# Mutating a helical minibinder against a Venturia MYND-domain protein

The target was a MYND-type domain-containing protein from Venturia. Its binding site combined a helix and tail bearing hydrophobic and charged side chains, a loop rich in glycine and cysteine, and neighbouring strands and loops. The binder was a 70-residue minibinder with two helices.

Target sequence: MAPIRTFDLVLPQGEQGTRALTCALGTLGPNAWFLIRISPPLDQDDAREYSSIAALAVADENPAPSANGNPIFALKNYSENKGYLELLESAGLIRHTGRTIPQGFVQLEMVEVAVPKEELIKICGGCGAWEEVEQPRFSRCKRCKSKNYCSQNCQKDDWKDHKGLCKEGMTEAEVSAAQQARERIVAQSALKDMGFRTIGSNR

Starting binder: SLEEEIREFRRAWERFMERFASFLGYARRIKESGEDTDDTVERMLKTLAQFVRELRFLQLMEKYLLRRAQ

The two are predicted to dock like this:
């Protein structure tokens, strides 16, 4: 199992000014990409703090994957993330695709994930803890491989939510499609409660 | 620090709520105007499905922070 890939970045941090930070690239799924800051070791315990310091993806579109099967997402490159396209590309986290997609009043750059999948920092689907460098990697769901867990208890706790998605031998494309289908069902119910008709059924 | 993480979560939540409130205002205008064409309802459905995904991610981050606060 590959170790988590880390990057030493110099990032603007609002009122704190520009800071040199050690980071990893993390994901919770399609269109949910995060920059995770990893502190230096704290005292003699060698403990580190892990925190999400930037949400990188805009959630309104599900971009097609690259020809190599690498994830692509629409990068938030404005507001608190201004300048991130160039910074993250030069550091090797993403690659520029040259494509854009409109989202409201902005054009969003489409970027390809340049970090190998096994080197991404993962989150526990049960409790939300990030993986830690220099510690064993989280266990994956054996059936679908789409969820990661810090413990069997966390996996059991998540099963009620996960069971509707989980199927043996799913590809990443199948996981993404199943997640979108579940979310669409919830969204249809909410839209119906707002007084709108259901699309895709007999009208 | 935990305080910094809480501030970033609060900002993320606030941005989500602003975008969601804007969506709700749009949906209300469409309903009141009677302009709910199939294309418009489908676009609203896709947007809302993405909000559902974002909410789940925010809820997971909230769990993480509550665990950290113990």
């Amino acid at each position: 199992m590959a170790p988590i890939r880390t990057f030493d970045l110099v990032l603007p941090q609002g009122e704190q000014g520009t800071r040199a930070l050690t980071c990893a690239l993390g994901t919770l799924g399609p269109n949910a990409w995060f920059l995770i800051r990893i502190s230096p070791p704290l005292d003699q315990d060698d403990a580190r703090e892990y925190s999400s310091i930037a949400a990188l993806a805009v959630a309104d579109e599900n971009p097609a994957p690259s020809a190599n099967g690498n994830p692509i997402f629409a990068l938030k490159n404005y507001s608190e993330n201004k300048g991130y396209l160039e910074l993250l590309e030069s550091a090797g986290l993403i690659r520029h695709t040259g494509r854009t997609i409109p989202q409201g009043f902005v054009q969003l750059e489409m970027v390809e994930v340049a970090v190998p999948k096994e080197e991404l920092i993962k989150i526990c689907g049960g409790c939300g803890a990030w993986e830690e460098v220099e510690q064993p990697r989280f266990s994956r769901c054996k059936r679908c491989k789409s969820k990661n867990y810090c413990s069997q208890n966390c996996q059991k706790d998540d099963w009620k939510d996960h069971k509707g998605l989980c199927k043996e031998g799913m590809t990443e494309a199948e996981v993404s499609a199943a997640q979108q289908a579940r979310e669409r069902i919830v969204a249809q119910s909410a839209l119906k409660d707002m007084g709108f008709r259901t699309i895709g059924s007999n009208r | 620090s935990l305080e910094e993480e809480i501030r970033e979560f609060r900002r993320a939540w606030e941005r989500f709520m602003e975008r969601f409130a804007s969506f709700l205002g749009y949906a209300r205008r469409i309903k009141e105007s009677g302009e709910d064409t199939d294309d418009t309802v489908e676009r609203m459905l896709k947007t809302l499905a993405q909000f559902v995904r974002e909410l789940r991610f925010l809820q997971l981050m909230e769990k993480y922070l509550l665990r950290r606060a113990q």

All structures and binding effects here were computed with a model, and none was measured. Each mutant was compared with its parent, the best design up to that point.

## 1. S1G

The binder's N-terminal S1 made a backbone hydrogen bond to target E49. Glycine was neutral in silico. The bond survived, as might be expected of a contact that needs no side chain, and the parent was kept.

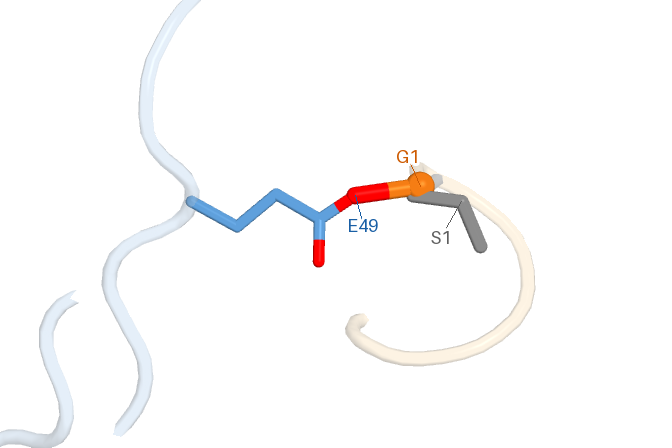
S1G beside target E49, with the old side chain gray, the new residue orange and target residues blue. Here and below, any dashes link polar atoms that lie close in one sampled model; some don't hold up in repeat predictions, and the text doesn't count them.

## 2. K31Q and L60K

In the first helix, K31 lay against target G195 and F196 and hydrogen-bonded to the G195 backbone. In the second, L60 rested on target G125 and G128. The mutant underperformed badly in silico and was dropped. No reliable pose emerged. A charge pressed against the glycine loop may have been costly, as may shortening residue 31, but the two could not be separated.

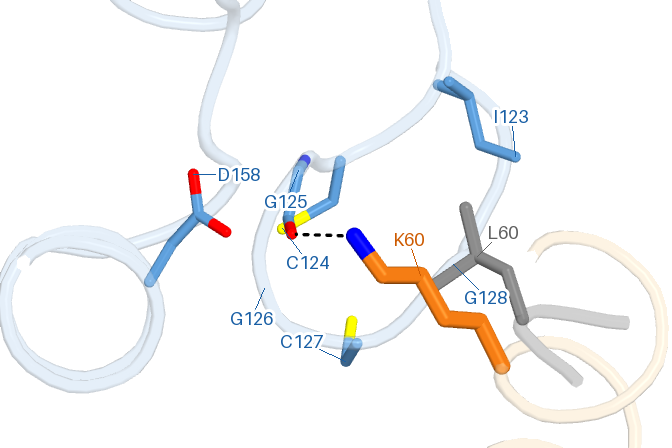
L60K with target I123 through G128 and D158.

## 3. E8Y and A49W

E8 grazed target S52 and I53, while A49 sat against target E183. This pair brought a predicted loss and was discarded. The pose shifted, with Y8 hydrogen-bonding to the backbone of target I53 and A54, and W49 spreading over target A59, E61, Q180, E183 and R184. The bulky rings perhaps made these contacts by displacing the binder from a better fit.

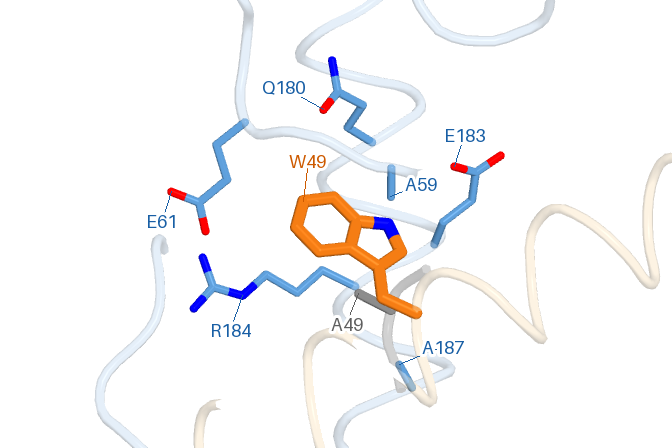
A49W among target A59, E61, Q180, E183, R184 and A187.

## 4. F23V

F23, in the first helix, only brushed target M194. Valine performed much like the parent in silico and was not adopted. It made no lasting contact, while binder A27 picked up M194, suggesting that the ring was dispensable.

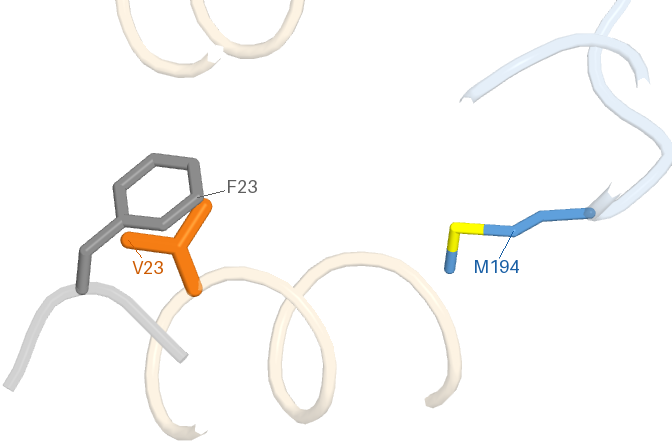
F23V near target M194.

## 5. D36G and L48S

D36, in the connecting loop, touched target F196 and held target R197 through a salt bridge and a backbone hydrogen bond. L48 nestled against target A187, A190 and L191. The predicted loss was large, and the parent stayed. The model could not place this mutant convincingly. Serine would leave a hydrophobic patch poorly covered and glycine could loosen the loop, though neither was tested alone.

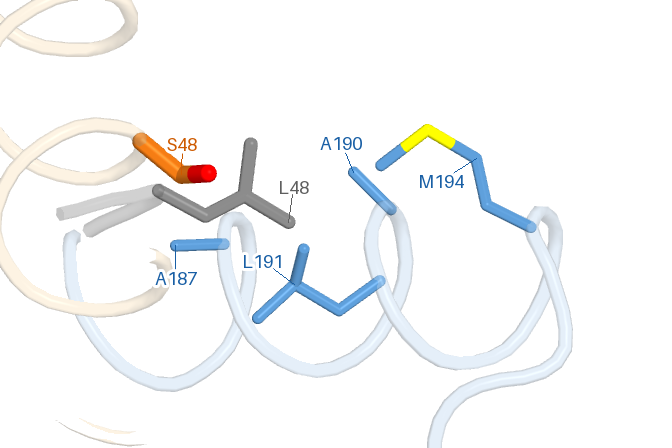
L48S facing target A187, A190, L191 and M194.

## 6. T37Y

The loop residue T37 made glancing contact with target R197. Tyrosine gave no predicted change and was set aside. It reached R197 no better, so this position probably lay at the margin of the interface.

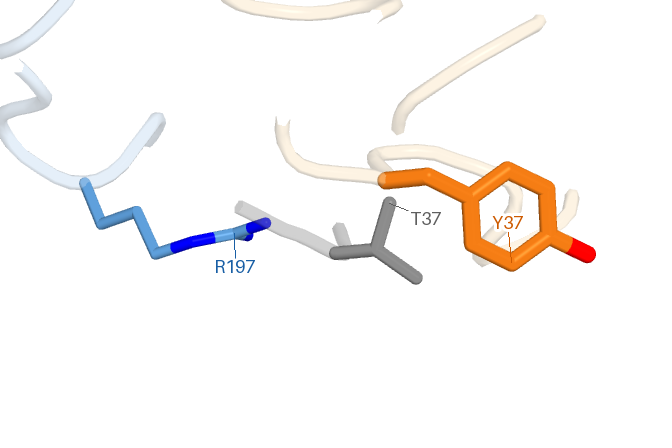
T37Y next to target R197.

## 7. L60W

Here L60, which covered target G125 and G128, was mutated alone. Tryptophan fell far short of the parent in silico and was rejected. Again there was no trustworthy pose. Together with the lysine mutant, this suggested a close fit against the loop backbone that suited leucine and had little tolerance for bulk, or possibly charge.

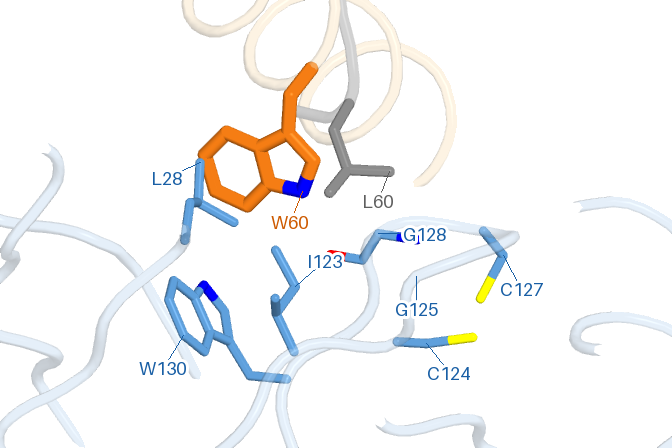
L60W with target L28, W130 and the loop around G125 and G128.

## 8. E4K and D36S

E4 skimmed target Q16, and D36 engaged target F196 and R197. The mutant roughly matched the parent in silico and did not replace it. The pose moved, K4 found no steady partner, S36 only grazed F196, and binder D38 also let go of R197. These salt bridges thus seemed expendable, which pointed suspicion toward L48S in mutant 5 without clearing glycine.

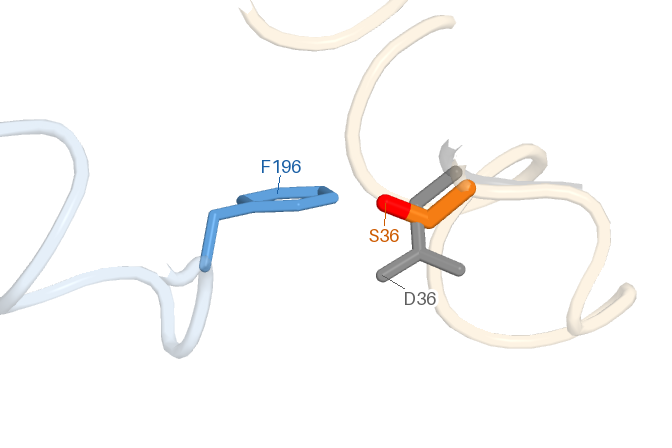
D36S near target F196, with the old binder superposed on the new pose.

## 9. R7M

R7, in the first helix, had no consistent target contact. Methionine brought neither a predicted gain nor a loss. It too stayed clear of the target, and arginine was retained.

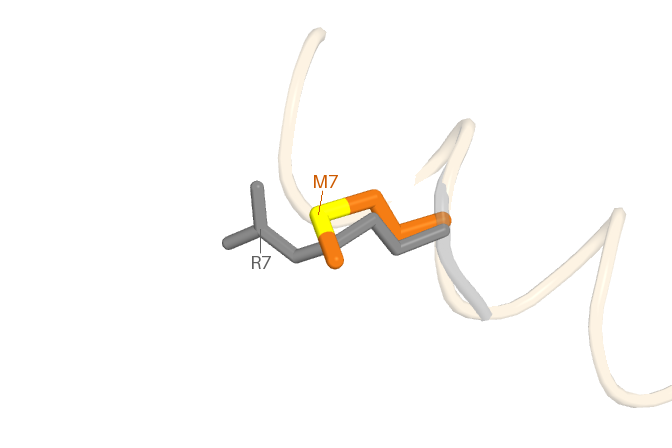
R7M, with no target residue close enough to be drawn.

## 10. R15N and Y64S

R15 sat near the like charge of target K76, and Y64 lay on target G128 and A129. The combination underperformed in silico and was abandoned. N15 lightly touched target K76 and E80, while S64 kept only G128. Any relief of repulsion was apparently outweighed, but either mutation could have been responsible.

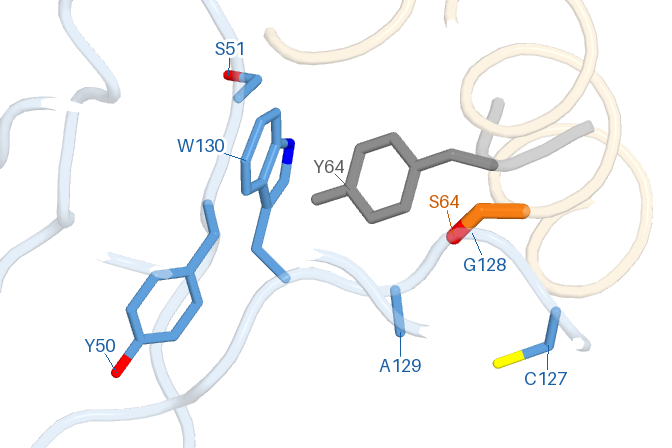
Y64S with target Y50, S51 and C127 through W130.

## 11. D38W

Near the start of the second helix, D38 formed salt bridges with target R197 and R203 and touched target I199. Tryptophan left the prediction about level, so the parent stood. W38 lay against target T198 and I199, and binder D36 lost its bonds to R197. New packing may have offset the lost charge pairs.

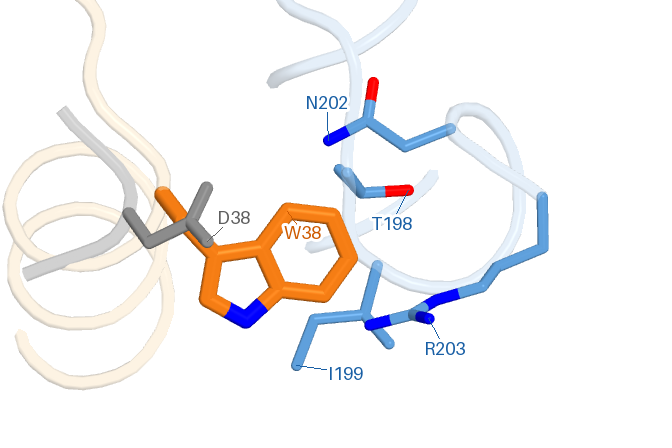
D38W beside target T198, I199, N202 and R203.

## 12. D36Q

This mutation removed the charge from D36, the partner of target F196 and R197. The result was a tie in silico, and aspartate stayed. Q36 touched both residues and hydrogen-bonded to the R197 backbone. Like serine, it implied that this position did not need an acid.

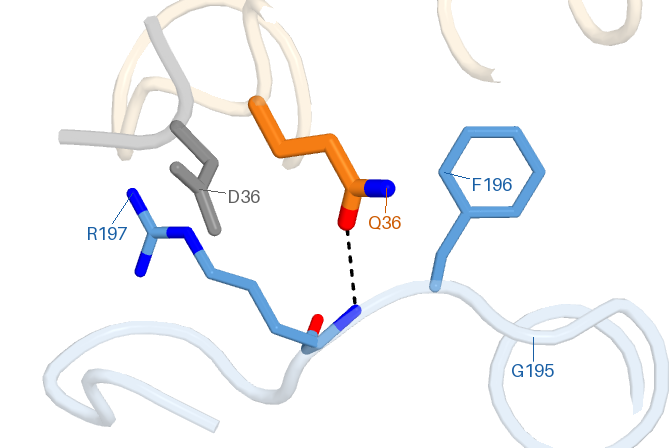
D36Q with target G195, F196 and R197.

## 13. R43K and Y64N

R43, in the second helix, had no steady target partner, whereas Y64 covered target G128 and A129. The mutant outperformed the parent in silico, and both mutations were carried forward. K43 remained free, N64 hydrogen-bonded to the G128 backbone, and binder R67 settled onto A129. An amide suits exposed backbone, and serine had made no such bond. That made N64 the likelier contributor, although it was never isolated.

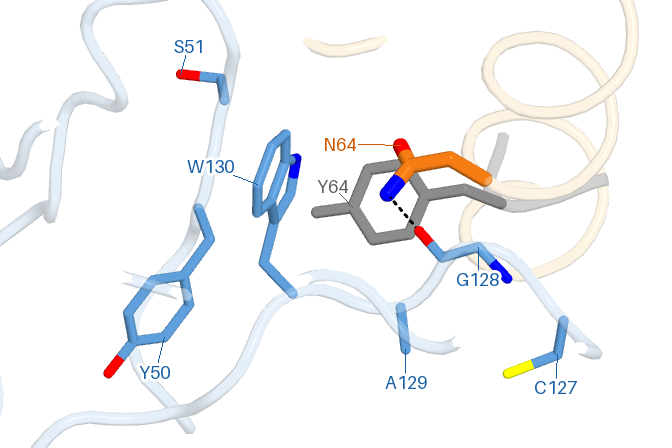
Y64N with target Y50, S51 and C127 through W130.

## 14. E54K

E54, midway along the second helix, was in faint contact with target A59. Reversing its charge produced a predicted gain, and lysine joined the parent. K54 had no stable contact, though binder V52 packed against target A187 and binder R68 hydrogen-bonded to the backbone of target Y50. These contacts did not clearly explain the gain, but a positive charge may have suited the nearby target D60.

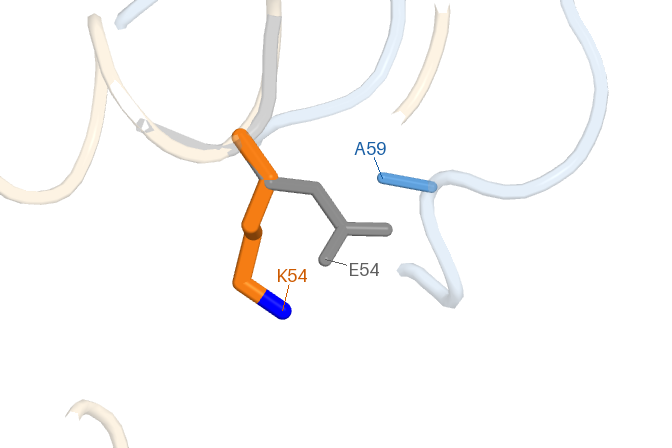
E54K near target A59.

## 15. Q50I

Binder Q50 leaned against target D60. Isoleucine outperformed it in silico and was kept. I50 still touched D60, binder M61 reached target L28, and V52 lost target A187. Binder K54 formed a salt bridge with D60 in this model. The more rigid side chain may have adjusted how the helix sat, but the cause was uncertain.

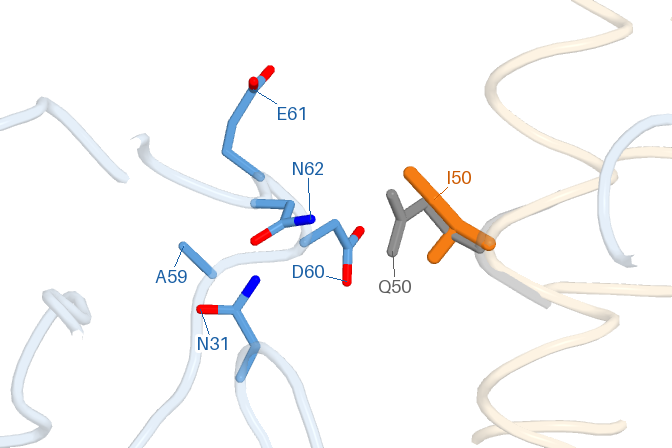
Q50I with target N31 and A59 through N62.

## What the predictions favored

The best design carried R43K, Q50I, E54K and Y64N, and far outperformed the starting binder in silico, with a confidently modelled interface.

Final binder: SLEEEIREFRRAWERFMERFASFLGYARRIKESGEDTDDTVEKMLKTLAIFVRKLRFLQLMEKNLLRRAQ

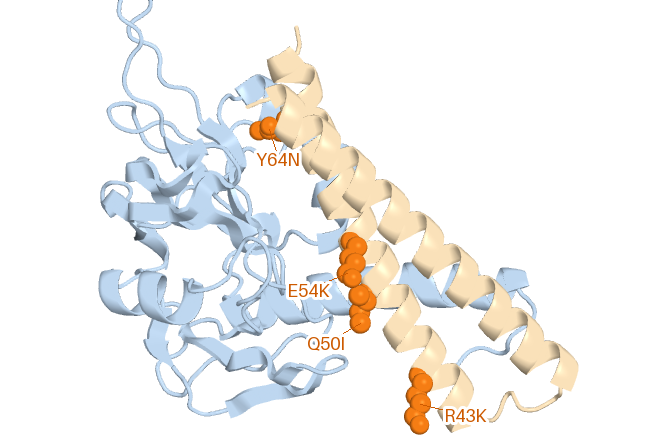
The final complex, with the target pale blue, the binder pale orange and the mutated side chains as orange spheres.

The modelled interface rested largely on the second helix. Binder M44, L45, L48 and V52 supplied hydrophobic side chains along the target surface from V186 and A187 to L191 and F196, while F57 and M61 covered target L28. Binder L24, A27 and K31 met target M194 through F196. Binder E42, R53 and R56 paired with target R184, E183 and D161, respectively, although these pairs went untested.

The predictions favored leucine at binder position 60 and, more tentatively, asparagine at 64 against the target's glycine loop. Near target D60, they favored isoleucine at 50 and lysine at 54. Binder positions 1, 7, 23 and 36 through 38 tolerated change, and the salt bridges to target R197 appeared optional. The clearest mutation to avoid was L60W. Paired mutants also cautioned against L60K with K31Q, L48S with D36G, R15N with Y64S, and large aromatic rings at both 8 and 49.